Scientist: The target is an NlpC/P60 domain-containing protein from Mycobacteriaceae, possibly a single domain of it: MNELAAVDRAVEAAYGYLGLPYMFAGGDLTGPTGGGFDRAGFIRRVVYAAAGTDIGRTLDTQLDNCAPLASGETADPGDVLYWVDPSSRMQKCYHQAFYTGLMTVISAVPGDLAEPGTKFDARQSRGILGAVFHEQEIDVELLTAHAPAESGPYVIIARPPYSNVG

The starting design is a 68-residue minibinder: MKLSEFLKPKEFKDLIKKFAKKILKEAKNLTKEEKKLLTKVANTDPSEPSFKITYKNQRALDKIVKKL

A model of the two together, with the target as the first chain:
């Protein structure tokens, strides 16, 4: 199996889910459940669609099953950004974003992002949305892995096992 | 990353088109093939069924960005 073909399938899967709602506990290996995904369910499905490998149901488990980039390496499409708070006792990893290239990500975004001109309950799901990784349009240093912080939040860039058979 | 930076699907796809236009305008030393790819992306309507972000196009565009 060509690893690049698996990464291509992952990117296509992520784009295919744009606009679906965020659903608490949403998503399984075969797709959305209840019409959508939660944070871990989205990434889990994308990697499974790409490579047939199940990286897990929680963000912490997924990070354990992915290969972190070494300091100084830059993200490629198919890599996942995981936000980690080492001071958290219940869950260290609290956010995710799937890197789609061009300084852009697709993420399962919970909570209260409202679209302009619409009325949303703050508790309504927002969904599978794309974003620019930073405010300036092109800055490769934001895609570069750094050493973990000893305290306070940081980002781990990790590569899912696209070459493995699960 | 701020939550207010997430975009509706159409706006997100338009952003990719905007980046291609910006690179064409501002980058130096683009190859003929890179210019051809960027021009295709810059002129493709994201709402059209033919607008596809395939891994092939996305990886090629990402390599161009990383050289800048």
């Amino acid at each position: 199996m060509n690893e690049l073909a698996a990464v291509d399938r992952a990117v296509e899967a992520a784009y295919g889910y744009l606009g679906l709602p965020y659903m608490f506990a949403g998503g399984d290996l075969t797709g959305p459940t209840g019409g959508g995904f939660d944070r871990a369910g989205f990434i889990r499905r994308v990697v499974y669609a790409a490579a047939g490998t199940d990286i897990g149901r929680t963000l912490d488990t997924q990070l354990d099953n992915c290969a972190p980039l070494a300091s100084g390496e830059t993200a490629d499409p198919g890599d996942v950004l995981y936000w980690v708070d080492p001071s958290s006792r219940m869950q260290k990893c609290y956010h995710q974003a799937f890197y789609t290239g061009l300084m852009t990500v697709i993420s399962a975004v919970p909570g209260d992002l409202a679209e302009p001109g619409t009325k949303f309950d703050a508790r309504q799901s927002r969904g599978i949305l794309g974003a620019v990784f930073h405010e300036q349009e092109i800055d490769v240093e934001l895609l570069t892995a750094h050493a973990p912080a000893e305290s306070g939040p940081y980002v781990i860039i990790a590569r899912p096992p696209y070459s493995n058979v699960g | 990353m701020k939550l207010s930076e997430f975009l509706k699907p159409k706006e997100f796809k338009d952003l990719i088109k905007k980046f291609a236009k910006k690179i064409l305008k501002e980058a130096k030393n683009l190859t003929k093939e890179e210019k051809k790819l960027l021009t295709k992306v810059a002129n493709t309507d994201p709402s059209e069924p033919s607008f596809k972000i395939t891994y092939k196009n996305q990886r090629a565009l990402d390599k161009i960005v990383k050289k800048l």

Where does it sit?

Colleague: Its opening loop runs along the target's strand at Leu129 to Ala131. Its first helix covers target Tyr15, Leu18, Thr104 and Ile106, and its third reaches from target Leu4 and Asp8 to Asp76, Pro77 and Leu102. All structures here are modeled, so every effect on binding is a prediction too.

Scientist: Can L7Y, F12H and R59V together be regarded as beneficial for engaging the target?

Colleague: No, they are predicted to be detrimental, and no reliable pose emerges. In the starting design, binder Leu7 makes a backbone hydrogen bond to target Gly130, Arg59 only grazes the target, and Phe12 nestles among target Tyr15, Leu18, Thr104, Ile106, Gly130 and Ala131. Polar histidine may suit that greasy patch poorly, though the replacements can't be separated.

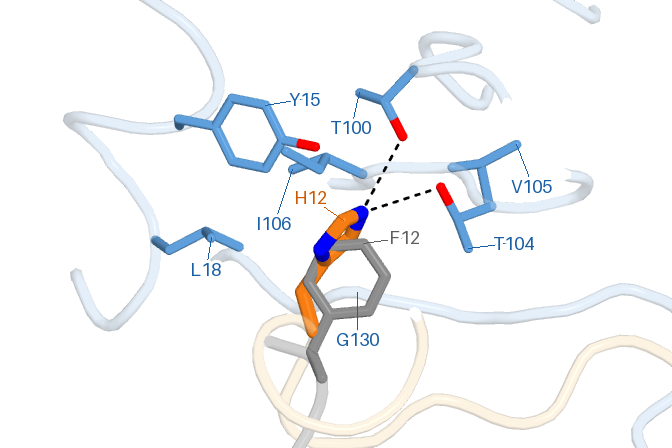
F12H near target Tyr15, Leu18, Thr104 and Ile106, with the old side chain gray, the new one orange and target residues blue. The close-ups each come from a single predicted structure, whose polar contacts are dashed; the description keeps to bonds found in a majority of the models.

Scientist: In what direction, if any, would L3E move binding?

Colleague: In neither; predicted binding stays put. Binder Leu3, in the opening loop, has no lasting contact. Glutamate forms a salt bridge with target Arg126 but also approaches the negative Asp112, so attraction and repulsion may cancel.

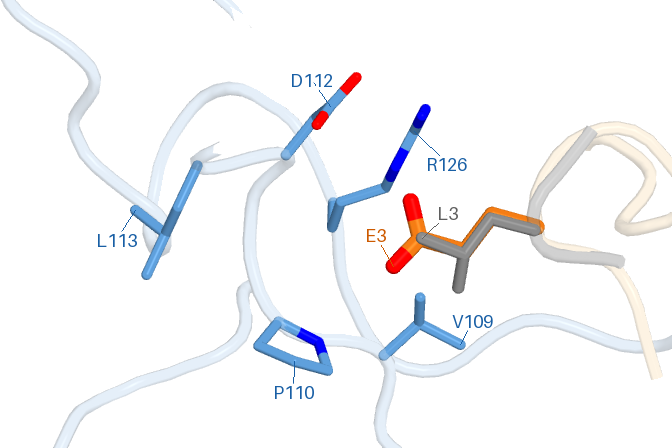
L3E near target Asp112 and Arg126.

Scientist: Would you keep or drop a design with F6R, F19H and V65E?

Colleague: Drop it; predicted binding suffers, and its placement is uncertain. Binder Phe6 lies across target Ser107, Val109 and Leu129 to Ala131, while Phe19 and Val65 both touch target Leu102. Putting charged or polar groups into these largely nonpolar contacts probably makes them costlier to bury.

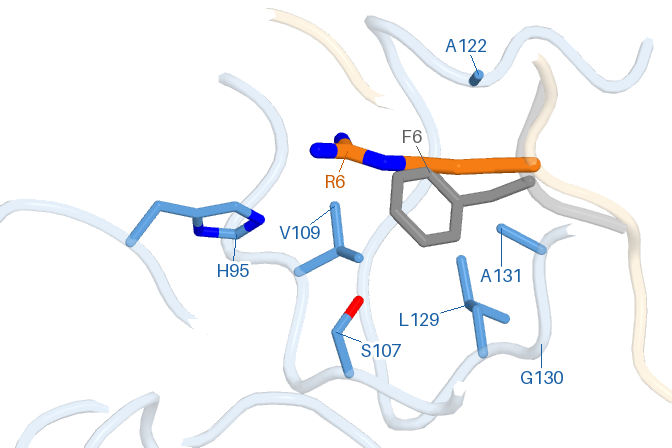
F6R near target Ser107, Val109 and Leu129.

Scientist: Can Y55N be regarded as beneficial?

Colleague: No, it is predicted to be inconsequential. Binder Tyr55, in the third helix, rests on target Leu4, Val7 and Asp8, whereas asparagine just brushes Asp8. The ring seems dispensable, or new contacts from the binder's opening loop compensate.

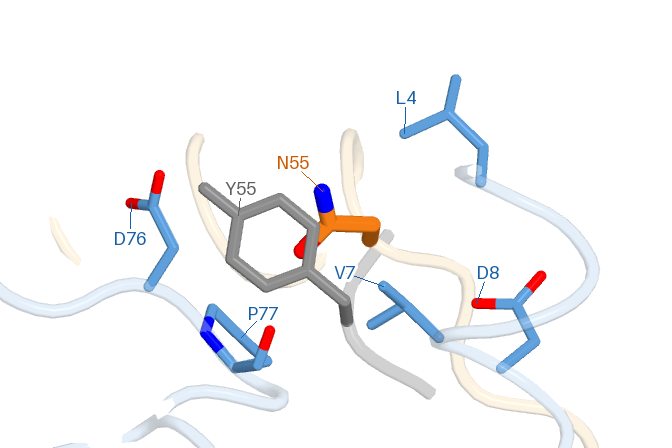
Y55N near target Leu4, Val7 and Asp8, with the old binder laid onto the new pose.

Scientist: Which way would F12I, I16H and I23M move binding?

Colleague: Downward, by prediction, with no dependable pose. Binder Phe12 and Ile16 both lean on target Tyr15, while Ile23 hardly reaches target Ile138. Losing the ring and adding a polar neighbor could weaken this nonpolar face of the first helix.

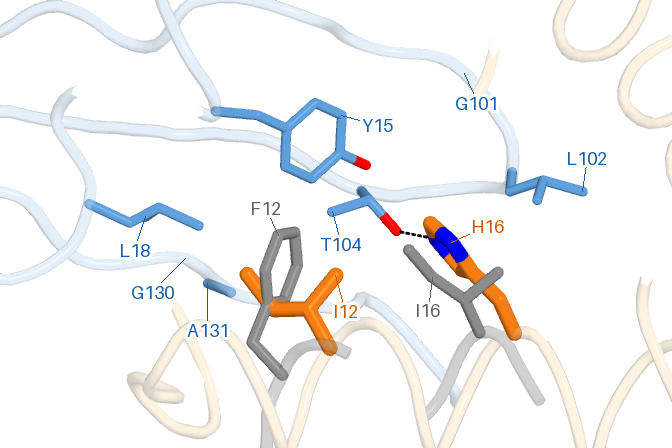
F12I and I16H near target Tyr15, Leu18 and Thr104.

Scientist: Keep or drop K18M, K56R and K66M?

Colleague: Drop them; binding is expected to suffer, and the complex is poorly defined. Binder Lys18 and Lys56 make little contact, but Lys66 pairs with target Asp76 and hydrogen-bonds to the backbone of Ala75. Methionine can replace neither interaction, making it a plausible culprit.

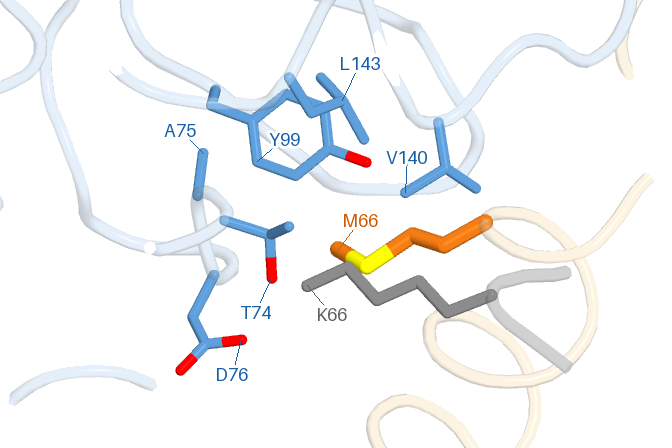
K66M near target Ala75 and Asp76, with the variant laid onto the earlier design's pose.

Scientist: Can K8N, Y55N and L61Q count as beneficial?

Colleague: No, their predicted effect is negligible, although the binder shifts. Its position 8 stays free of steady contacts, Asn55 now skims target Asp76 and Pro77, and Gln61 touches target Leu102 as leucine does. These positions appear to tolerate polar side chains. The starting design remains the current lead.

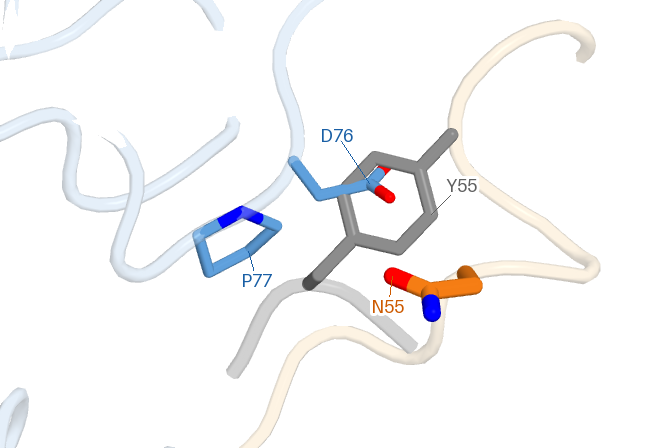
Y55N near target Asp76 and Pro77, with the old binder laid onto the new pose.

Scientist: In what direction would L15S move binding?

Colleague: Upward, in the prediction, so it becomes the current lead. Serine at binder position 15, in the first helix, keeps leucine's contact with target Val132. Binder Phe12 now reaches Val132 too, and Phe6 gains target Val105. The smaller side chain may let its neighbors settle closer to the strands.

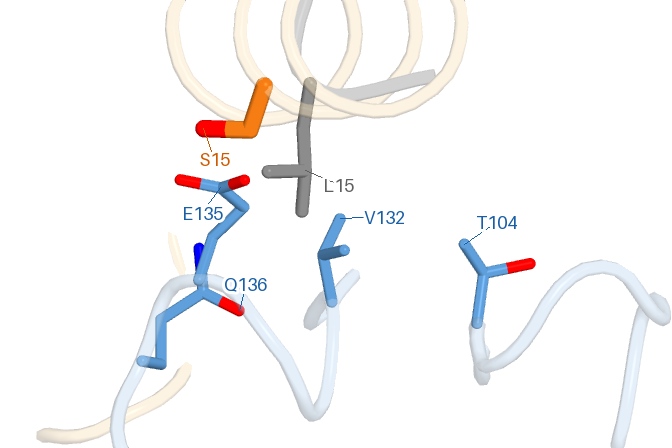
L15S near target Thr104, Val132 and Glu135.

Scientist: Would you keep K8Y, P9E and K66R on top of that?

Colleague: No, drop them; predicted binding suffers badly, with no trustworthy pose. In the current lead, binder Lys8 grazes target Leu129, Pro9 sits against target Leu18 and Gly19, and Lys66 hydrogen-bonds to target Thr74 and Ala75. Arginine preserves the charge, so I suspect glutamate replacing the rigid, nonpolar proline, but nothing isolates it.

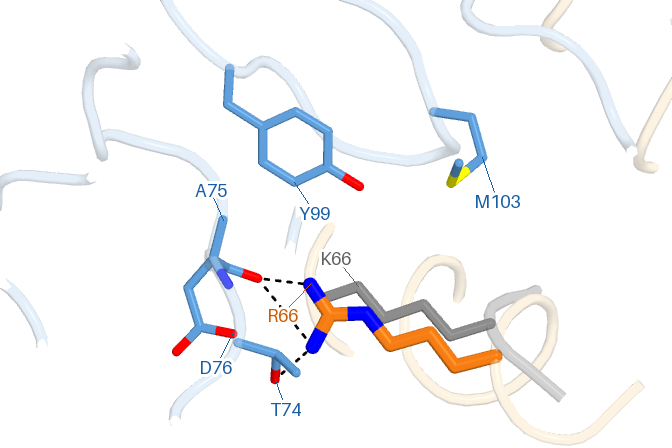
K66R near target Thr74, Ala75 and Asp76.

Scientist: Can F12M, S15A and S47P be regarded as beneficial?

Colleague: No, they are predicted to be strongly detrimental. Binder Met12 retains part of phenylalanine's patch but misses target Ile106, Ala131 and Val132. Ala15 scarcely meets target Val132, and loop position 47 has no steady contact either way. Binder Phe6 also loses contacts, suggesting a general loosening along the strands.

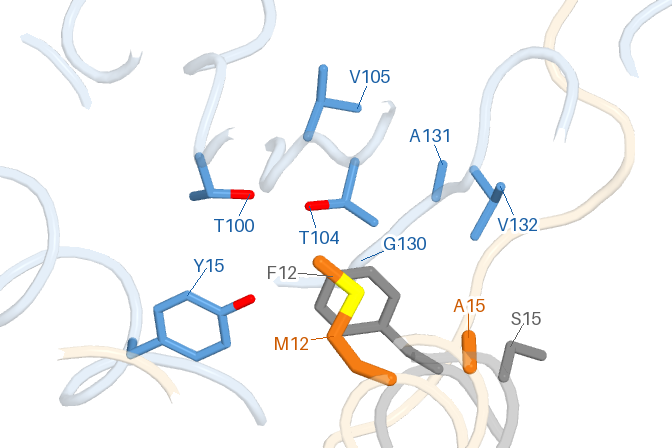
F12M and S15A near target Tyr15, Thr104 and Val132.

Scientist: Which way would F12Q alone move binding?

Colleague: Sharply downward, as modeled, and no convincing pose remains. This isolates binder Phe12, whose ring bridges the target's helix at Tyr15 and Leu18 and its strands at Ile106 and Ala131. Glutamine is polar and flexible, and probably cannot fill that space as a broad, flat ring does.

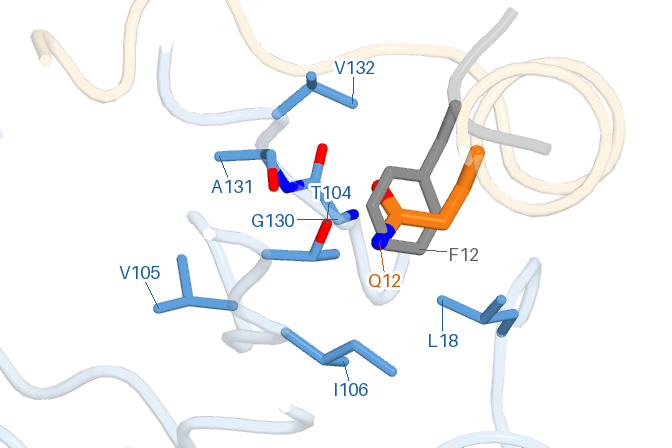
F12Q near target Leu18, Ile106 and Ala131.

Scientist: Keep or drop F6M, K22T and Q58I?

Colleague: Keep them; predicted binding improves, and this is now the current lead. Binder Met6 preserves most of phenylalanine's contacts, and Thr22 gives up only a faint touch on target Glu135. Ile58 trades glutamine's hydrogen bond to the target's Thr100 backbone for wider packing on target Val11, Pro77 and Thr100 to Leu102. That nonpolar burial may help, though credit belongs to the set.

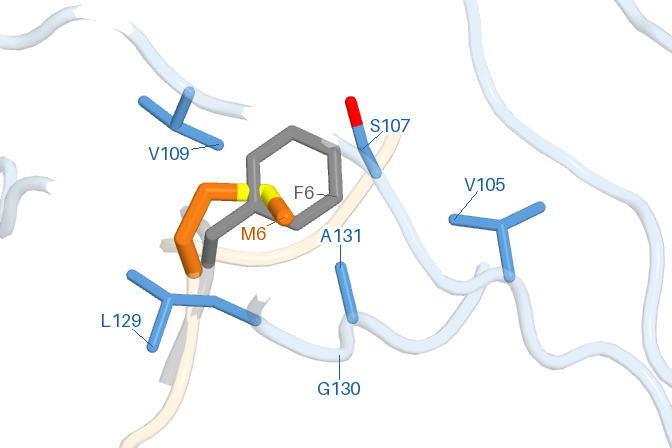
F6M near target Ser107, Val109 and Leu129.

Scientist: Can K2Y, S4T and F12Q be considered beneficial?

Colleague: No, they are expected to be very detrimental. The binder shifts, with Tyr2 brushing target Trp83 and Thr4 hydrogen-bonding to target His134, where their predecessors have no stable partners. Gln12 hydrogen-bonds to target Thr104 and the Val105 backbone, but loses Ala131. The new polar bonds apparently don't make up for the ring.

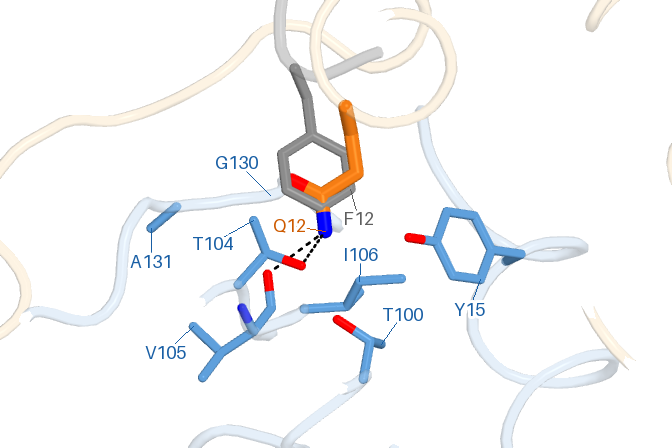
F12Q near target Thr104, Val105 and Ile106.

Scientist: In what direction would M6F, F19L and L68Q move binding?

Colleague: Downward, by prediction. Binder Phe6 touches the same target residues as methionine, and position 68 has no regular partner before or after. Leu19 keeps target Leu102 but loses Met103, so the smaller side chain may cover too little.

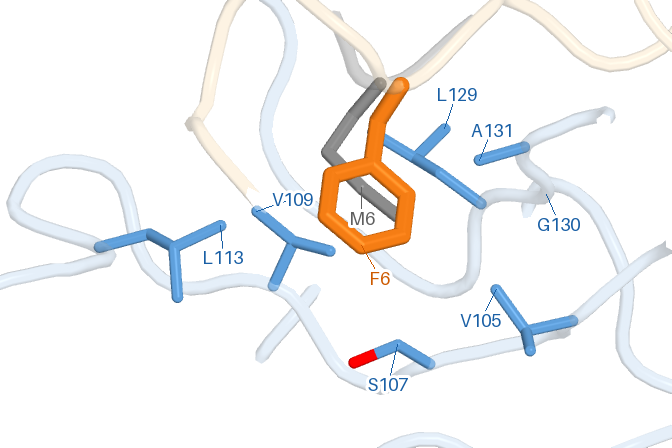
M6F near target Ser107, Val109 and Leu129.

Scientist: Would you keep or drop S4G, I23T and R59K?

Colleague: Drop them; predicted binding suffers greatly. Binder Arg59 rests on target Leu4 and pairs with Asp8, whereas lysine pairs with target Asp76 instead. Binder positions 4 and 23 make little contact in either design. Losing the link to Asp8 may matter, as may glycine loosening the loop.

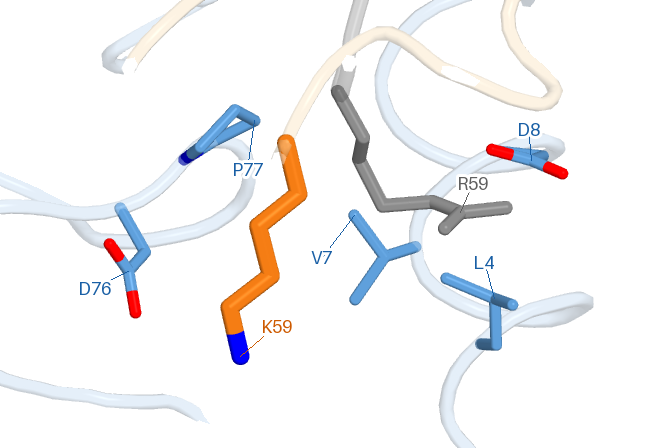
R59K near target Leu4, Asp8 and Asp76.

Scientist: Can L3I, S4V and E5W be regarded as beneficial?

Colleague: No, the prediction is strongly detrimental. Binder Ile3 keeps target Trp83 and adds Phe133, Val4 gains a backbone hydrogen bond to target Val132, and Trp5, like glutamate, only skims the strand. But the binder moves, and its Met6, Ile16 and Ile58 lose target Gly130, Thr104 and Thr100, respectively. The loop's gains may come at the expense of the overall fit.

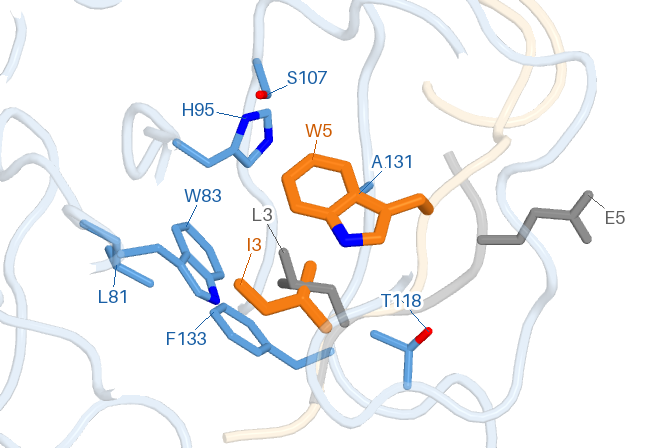
L3I and E5W near target Trp83, Ala131 and Phe133.

Scientist: Which way would M6F, F19L and D62N move binding?

Colleague: Steeply downward, as predicted. Binder Phe6 adds target Leu113, and Leu19 exchanges target Met103 for His134. Asn62 keeps aspartate's hydrogen bonds to target Tyr99 and the Leu102 backbone while removing a like charge beside Asp76. These contacts don't explain so large a fall, though M6F and F19L now appear together in another weaker design.

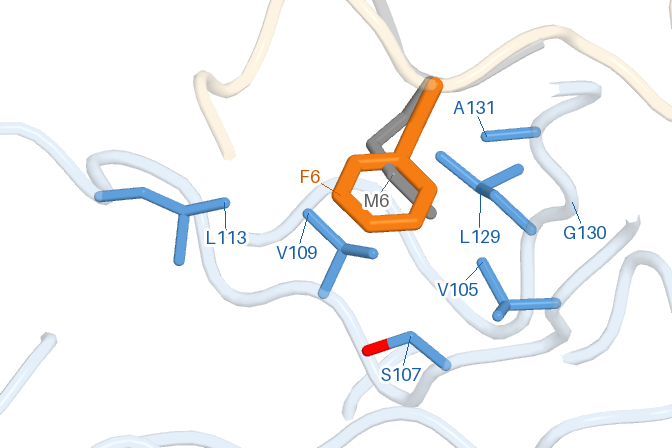
M6F near target Val109, Leu113 and Leu129.

Scientist: Keep or drop P9F, F19M and R59F?

Colleague: Drop them; modeled binding suffers severely, and the pose moves. Binder Phe9 keeps target Leu18 but loses Gly19, while Met19 preserves the contacts with target Leu102 and Met103. Phe59 spreads over target Leu4, Val7, Asp76 and Pro77 but forfeits the Asp8 salt bridge. An uncharged ring may be a poor match between those acidic residues.

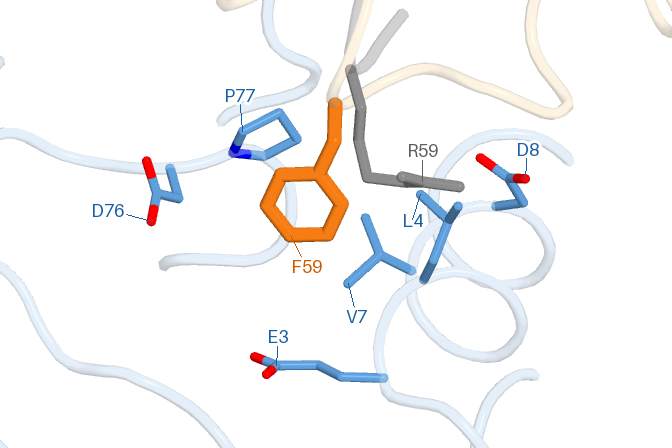
R59F near target Leu4, Asp8 and Asp76.

Scientist: Can S50L, Y55M and D62N be regarded as beneficial?

Colleague: Yes, they are predicted to be highly beneficial, giving a new current lead. Binder Met55 keeps tyrosine's contacts in the previous lead, target Glu12 and Tyr15, and adds Val11. Asn62 gives up the hydrogen bonds to target Tyr99 and Leu102 but forms one to Asp76, which aspartate would repel. Leu50, like serine, has no steady contact, though it may stabilize the third helix. D62N also occurs in a much weaker design, so the gain can only be assigned to the combination.

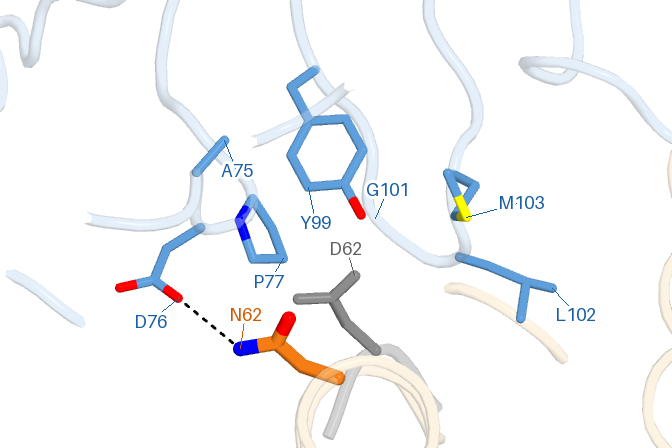
D62N near target Asp76, Pro77 and Tyr99.

Scientist: Which design is best overall?

Colleague: That one, carrying F6M, L15S, K22T, S50L, Y55M, Q58I and D62N. It is predicted to bind far better than the start, with a confidently modeled interface. Its sequence is: MKLSEMLKPKEFKDSIKKFAKTILKEAKNLTKEEKKLLTKVANTDPSEPLFKITMKNIRALNKIVKKL

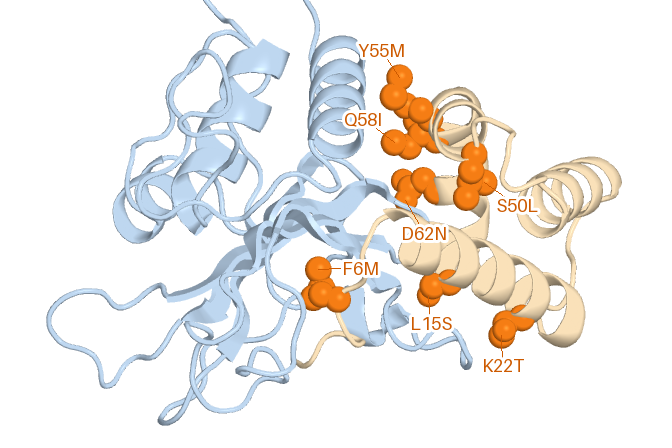
The whole final complex, with the target pale blue, the binder pale orange and side chains that differ from the start as orange spheres.

Scientist: So what does this target want from a binder?

Colleague: The predictions most clearly favor phenylalanine at binder position 12, against target Leu18, Thr104 and Ile106, with a small serine nearby at 15. They also favor nonpolar side chains around it: Met6 on target Val109 and Leu129, Pro9 on Leu18, and Phe19 on Leu102 and Met103. In the binder's third helix, they favor Met55 and Ile58 over target Val11, Arg59 paired with target Asp8, and neutral Asn62 and positive Lys66 beside target Asp76. Apart from positions 12 and 15, those preferences rest on grouped replacements. They argue against replacing Phe12, putting charges into the nonpolar contacts, and adding loop contacts that pull the rest of the binder out of place.